Binder mutations against the G domain of RsgA

The site on the CP-type G domain of RsgA, a small ribosomal subunit biogenesis GTPase from Prochlorococcus marinus, mixes strand backbone, hydrophobic side chains and charged groups. A binder must cover nonpolar surface while replacing the hydrogen bonds that polar groups lose with water. Here a 73-residue minibinder faces that problem. All structures and outcomes are computed, and none is confirmed by experiment.

Target sequence: KNLITRPPVANVTDVIIVVSLLDPSFDLNQVSRFLMKAEETGLKVTIVLTKRDLIDEKILEKYDKKLQTWGYQPIPISIVNGEGIQKLSARLKSMKLGVLCGPSGVGKSSLINYLLPKISIPIGKLSKKLKRGRHTTRHVELFSIYSDSFIADTPGFNKP

Starting binder: MRIVMVPAEVLKVEKKPDHYLITARDKDGNEYAVRLYPEGPLYITEEGFHPVESIEELKKVKRIRILWPEEIQ

Predicted starting complex, target first:
């Protein structure tokens, strides 16, 4: 059959770190631990700062400058007022397969639902921790965001 | 952390309202629930991404590769 000749999935191109600016509060130490794990992959790292609408510009500028000092260009966004979404979309269109990374409660499910309005991911489902030590099922979600861009989520990417 | 591609045998394929669900098992007996969202989803093999044309064609798939995080030792 006519198969799409795309790179193997083992060639994931990006890690997308999603952290919130508030609720929960931005925690630079936690972010640095996620960054260390992301850099171990050898993949390109994209930082998304959610809930931009909940903080003022001076606080955002402080965090942005710190992350830039570390060599990153974070993308602050708000799904409430649409700020930063076009810049994020452009970044997502330039990647093949990105892996979501980030703690519970930062808005990963809400972001996916915003980007894919035809689906409805229950709140908390993407961050649900599965039991260990029994025959528990491992969950993997693969989202087709654009015709040539995909995002994956699994529980194992949610802890530093 | 490193990202690995786990070979797995497809046990069951189901169509859900907004995704396809593939149940699979790897050689070590771990079971996976792989959800492909949304319309026009793709599945993954060693040959890359493949479009899902229909549930009937997806049900013929015997083996997939599953993206999974692994702690570096």
């Amino acid at each position: 059959k006519n198969l799409i000749t795309r790179p193997p999935v083992a060639n994931v191109t990006d890690v997308i770190i999603v952290v919130s600016l508030l609720d929960p509060s931005f925690d630079l130490n936690q972010v640095s631990r996620f960054l260390m794990k992301a850099e171990e992959t050898g993949l390109k790292v994209t930082i998304v700062l959610t809930k931009r609408d909940l903080i003022d510009e001076k606080i955002l500028e402080k965090y942005d400058k710190k992350l830039q000092t570390w060599g990153y260009q974070p993308i602050p966004i708000s799904i409430v007022n649409g700020e930063g979404i076009q810049k994020l979309s452009a970044r997502l269109k330039s990647m093949k397969l990105g892996v979501l990374c980030g703690p519970s409660g930062v808005g990963k499910s809400s972001l996916i639902n915003y980007l894919l309005p035809k689906i409805s991911i229950p709140i908390g489902k993407l961050s649900k921790k599965l039991k260990r030590g029994r025959h528990t099922t491992r969950h993997v979600e693969l989202f087709s965001i654009y015709s040539d861009s995909f995002i994956a989520d699994t529980p194992g990417f949610n802890k530093p | 952390m490193r990202i690995v591609m786990v070979p797995a045998e497809v046990l069951k394929v189901e169509k859900k309202p907004d995704h396809y669900l593939i149940t699979a098992r790897d050689k070590d007996g771990n079971e996976y629930a792989v959800r492909l969202y949304p319309e026009g989803p793709l599945y993954i093999t060693e040959e890359g991404f493949h479009p899902v044309e229909s549930i009937e064609e997806l049900k013929k798939v015997k083996r997939i590769r599953i993206l999974w995080p692994e702690e570096i030792q």

Mutations are always in the binder. Each candidate is compared with the parent sequence, meaning the best design so far.

1. Binder L42 rests against target F150. What does L42H do? Result: Computed binding holds level, and the parent sequence stays. Histidine still meets F150, suggesting that its ring can stand in for leucine.

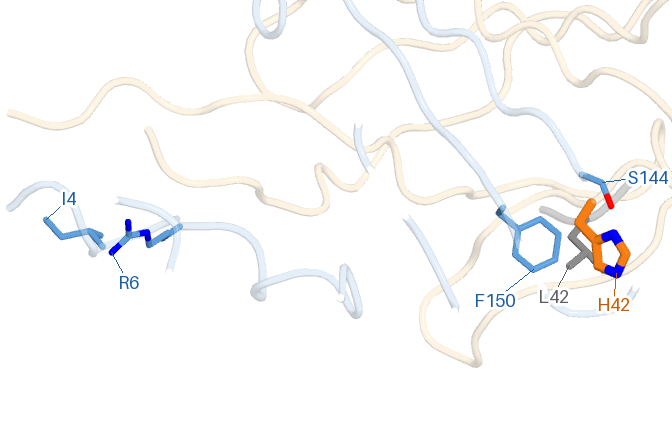
L42H is shown near target S144 and F150, with the old side chain gray, the new one orange and target residues blue. The close-ups each come from a single predicted structure, whose polar contacts are dashed; some don't hold up in repeat predictions, and the text doesn't count them.

2. What if L42E replaces the same leucine on target F150 with an acid? Result: Computed binding goes down sharply, and the candidate is dropped. No reliable bound arrangement emerges, possibly because a charge is costly to bury against an aromatic ring.

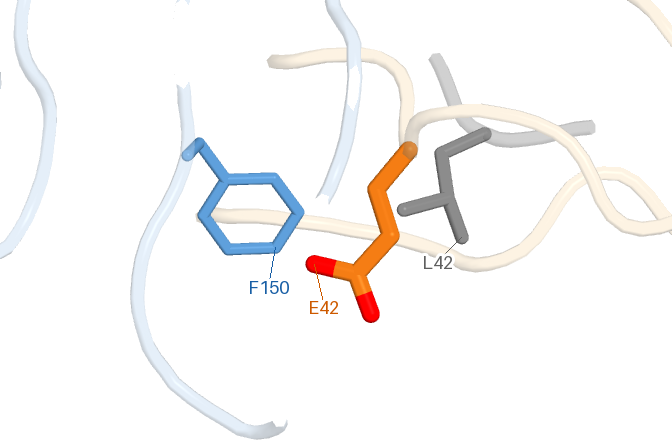
L42E is shown with target F150, the old binder laid onto the new pose.

3. How does L42A fare, shortening that contact with target F150 to a methyl group? Result: It is predicted to be severely damaging and is rejected. The binder cannot be placed with confidence. Alanine probably lacks the bulk that leucine and histidine supply.

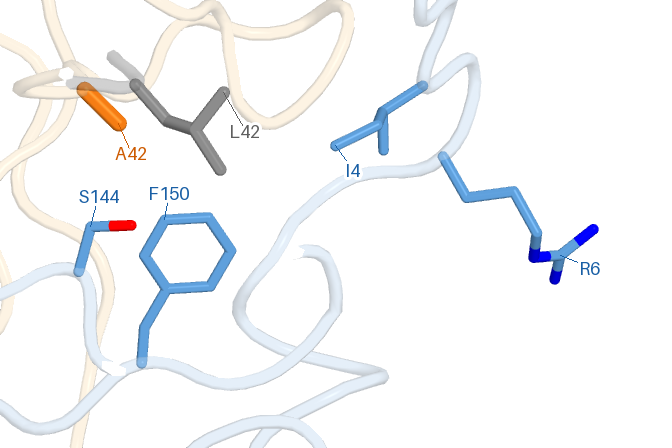
L42A is shown with target I4, R6, S144 and F150.

4. Binder loop residue D18 touches target I119 and hydrogen bonds to the backbone of target S120. What follows from D18N? Result: The mutation is predicted to be tolerated, but is not adopted. Asparagine only grazes S120, so the original contacts seem dispensable in this setting.

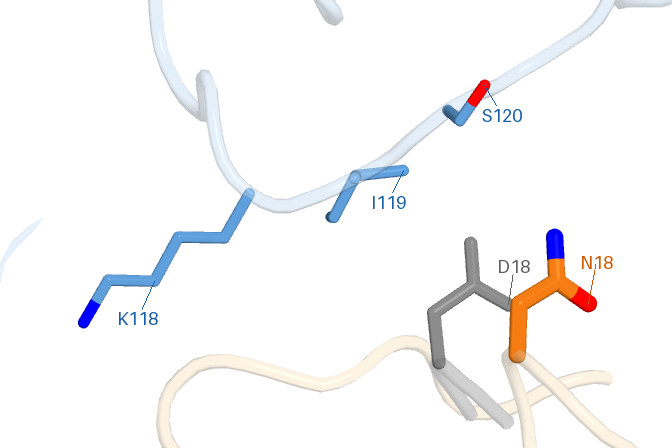
D18N is shown beside target K118, I119 and S120.

5. Binder M1 lies against target K37, T41 and F157, and its backbone hydrogen bonds to target E40. What is the effect of M1Q? Result: Computed binding goes far down, so methionine stays. There is no trustworthy pose to inspect, but a polar amide may be a poor substitute for methionine's nonpolar packing.

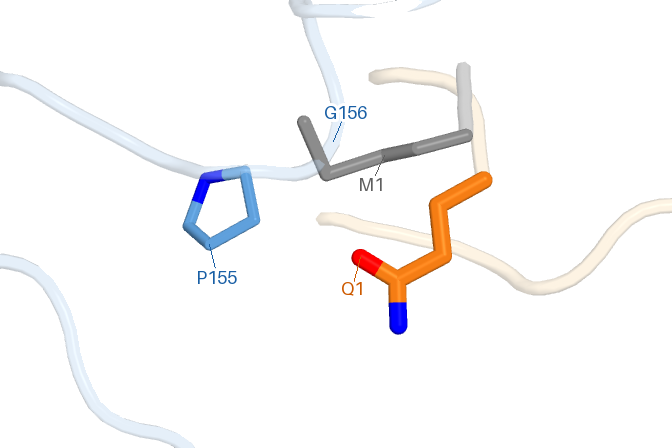
M1Q is shown with target P155 and G156, the old binder laid onto the new pose.

6. In binder strand 3, R35 forms a salt bridge with target E141, hydrogen bonds to target H139 and sits near the like charge of target K125. How does R35H compare? Result: Computed binding is essentially unchanged, and arginine remains. Histidine loses the salt bridge but keeps the H139 bond, packing on E141 and backbone pairing with target V140 and L142. Relief of repulsion may offset the loss.

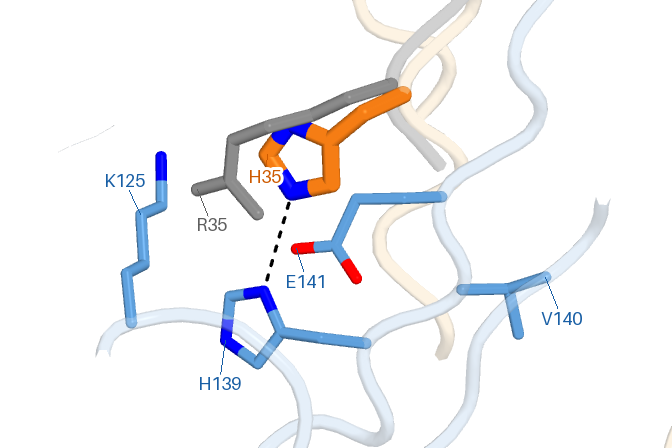
R35H is shown with target K125, H139, V140 and E141.

7. Binder P38, in the loop after strand 3, leans on target I119. What happens with P38G? Result: Computed binding goes up, and this candidate becomes the parent sequence. Glycine only brushes target L116 and S144, so new contacts do not explain the gain. A freer backbone may let the adjoining strand settle.

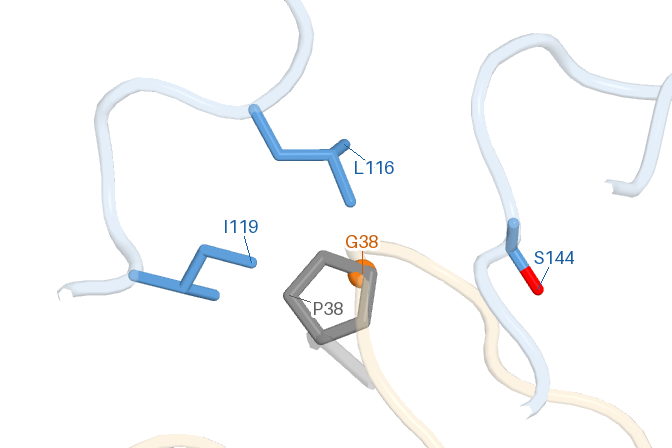
P38G is shown with target L116, I119 and S144.

8. With glycine in place, binder D18 still contacts target I119 and S120. What does D18N do here? Result: It is predicted to be damaging and is set aside. Asparagine touches I119 and hydrogen bonds to the backbone of both residues, so the cost may lie elsewhere, perhaps in the lost salt bridge between binder E39 and target K118.

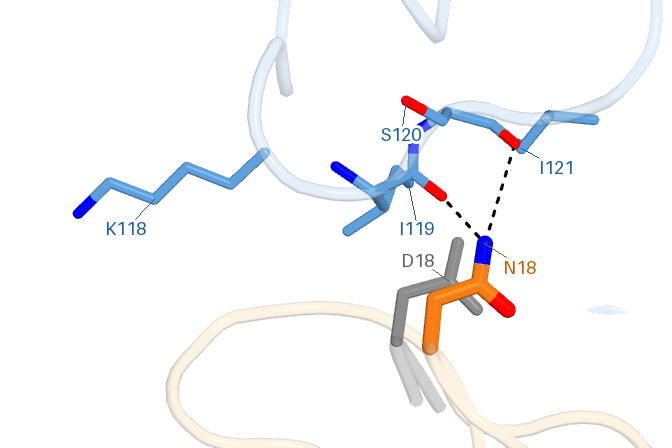
D18N is shown with target K118, I119, S120 and I121.

9. Binder R35 engages target H139 and E141. What comes of the large aromatic substitution R35W? Result: Computed binding goes down, leaving the parent sequence in place. Tryptophan keeps the backbone pairing and reaches target L126 and K129, but forfeits the salt bridge and the H139 hydrogen bond. Since the tolerated histidine keeps that bond, its loss or the added bulk may be responsible.

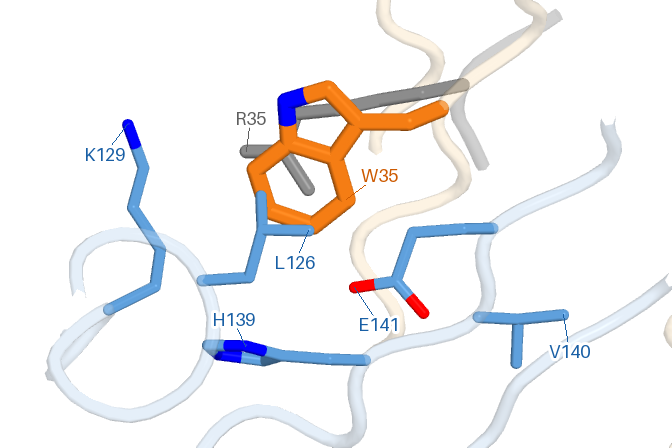
R35W is shown with target L126, K129, H139 and E141.

10. Binder D18 contacts target I119 and S120, while L67 in binder strand 6 only skims target V12, L97, V99, V140 and A152. How do D18N and L67P fare together? Result: The pair is predicted to be advantageous, and both are carried forward. Proline sits against V140, and asparagine touches I119 and bonds to its backbone. Because D18N alone sets this same parent sequence back, L67P probably supplies the benefit, perhaps by fixing the local backbone shape.

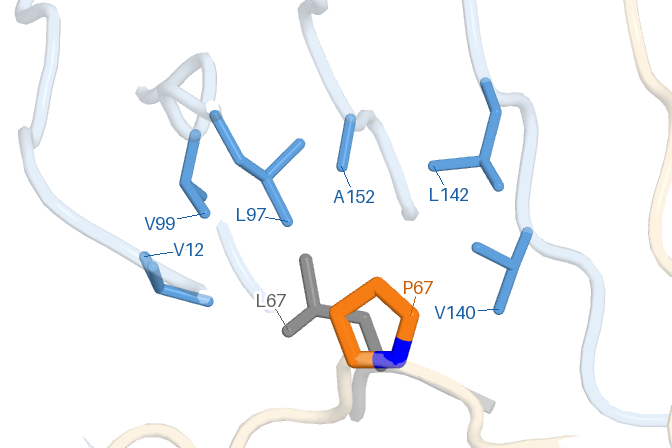
L67P is shown among target V12, L97, V99, V140, L142 and A152.

11. Binder loop residue G40 has only marginal contact with target S144. What does G40R change? Result: Computed binding stays about the same, and glycine is retained. The new hydrogen bond to S144 uses the binder's backbone, so the arginine side chain appears to add little.

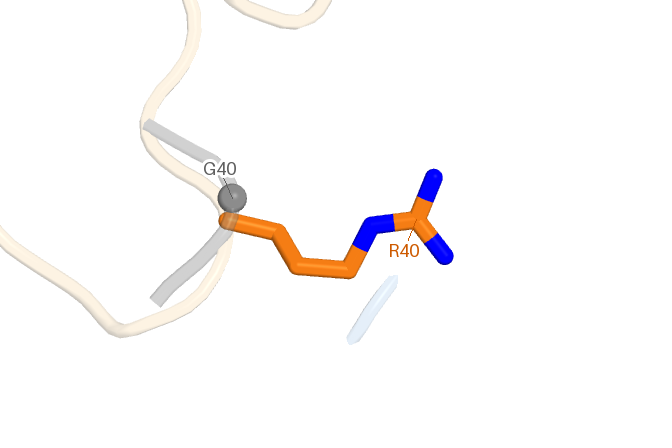
G40R is shown with no target residue close enough to draw.

12. Binder I44 in strand 4 scarcely reaches target L97 and L142, while binder W68 in strand 6 covers target R138, V140 and T154. What do I44M and W68N do together? Result: Computed binding goes down, and neither is kept. Methionine packs against target A10, L97 and L142, whereas asparagine offers only a hydrogen bond to R138. Losing tryptophan's broad face is a plausible cause, though the two effects cannot be separated.

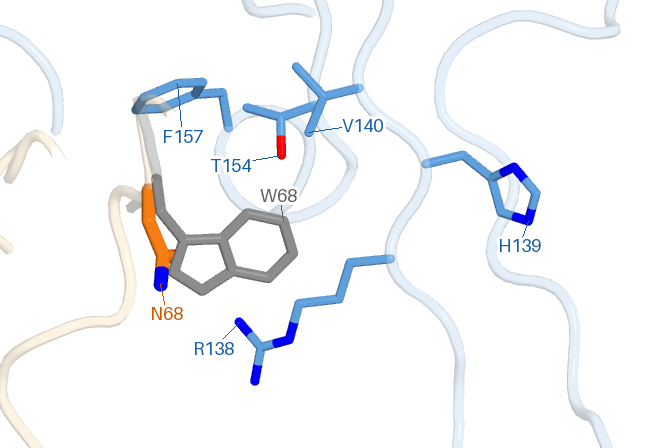
W68N is shown with target R138, V140, T154 and F157.

13. Binder P69 in strand 6 nestles against target T154, G156 and F157. How does P69L perform? Result: The change is predicted to be damaging, so proline stays. Leucine keeps T154 and F157 but trades G156 for target V99. Its longer side chain may fit this spot less well.

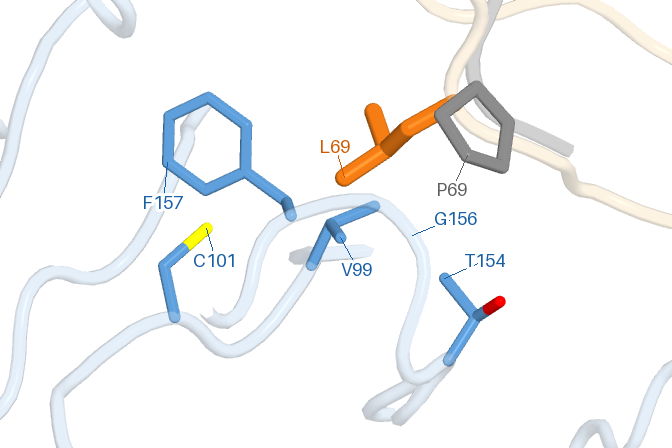
P69L is shown with target V99, T154, G156 and F157.

14. Binder L42 still rests on target F150. What does L42H do in the present parent sequence? Result: Computed binding goes up slightly, and the mutation is adopted. Histidine keeps F150 and adds a hydrogen bond from its backbone to target S144, while binder I44 regains target L142. Given its neutral showing earlier, the small benefit may depend on the intervening mutations.

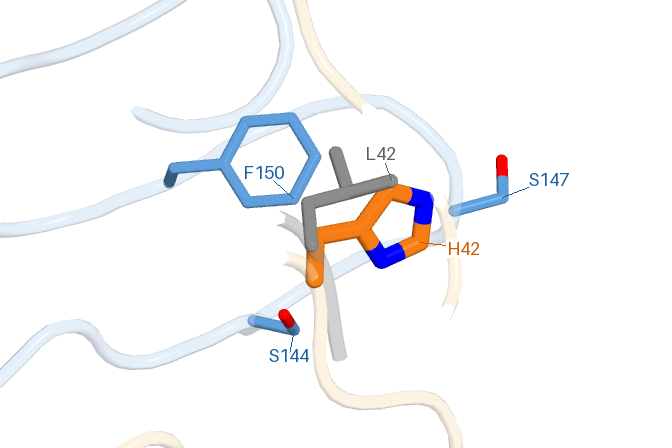
L42H is shown with target S144, S147 and F150.

15. Binder A33 in strand 3 pairs with the backbone of target R138 and V140, and binder P69 contacts target T154, G156 and F157. What follows from A33S with P69V? Result: The combination is predicted to be tolerated, and the parent sequence stands. Serine preserves the pairing, and valine retains T154 and G156. Compact residues may suffice at both positions, although neither mutation is tested alone.

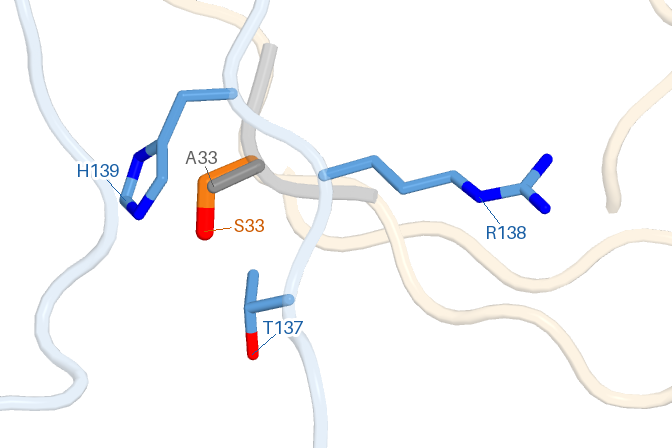
A33S is shown with target T137, R138 and H139.

The best design overall is candidate 14, carrying D18N, P38G, L42H and L67P. Its computed binding is far above that of the start, and its interface is modelled with confidence.

Final binder: MRIVMVPAEVLKVEKKPNHYLITARDKDGNEYAVRLYGEGPHYITEEGFHPVESIEELKKVKRIRIPWPEEIQ

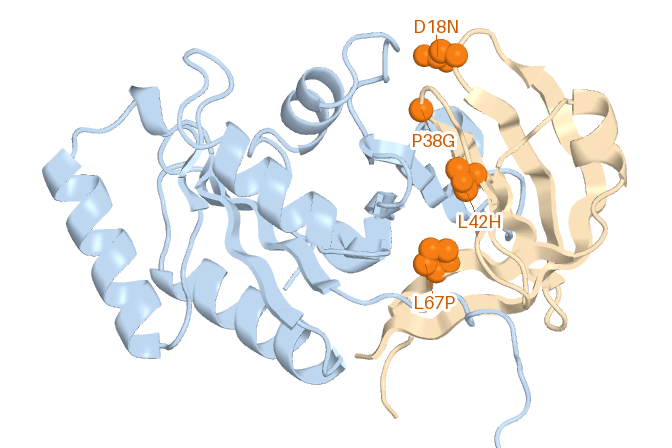
The final complex is shown with the target pale blue, the binder pale orange and side chains that differ from the start as orange spheres.

The predictions favor a binder that pairs its backbone, through E31, A33, R35 and Y37, with target R138, V140, L142 and S144. Packing surrounds this strand: binder M1 and I3 meet target F157, binder H42 and F49 cover target F150, and binder I66, P67 and W68 gather on target V140.

In the binder, they favor nonpolar methionine at position 1, a hydrogen-bonding arginine or histidine at 35, flexible glycine at 38, and histidine or leucine at 42. Proline at 67, a broad aromatic at 68 and a compact residue at 69 also appear preferred, though that evidence rests partly on paired mutations. Asparagine at 18 shows no benefit by itself. The predictions argue most strongly against glutamine at 1 and an acidic or tiny side chain at 42, and also against tryptophan at 35 and leucine at 69.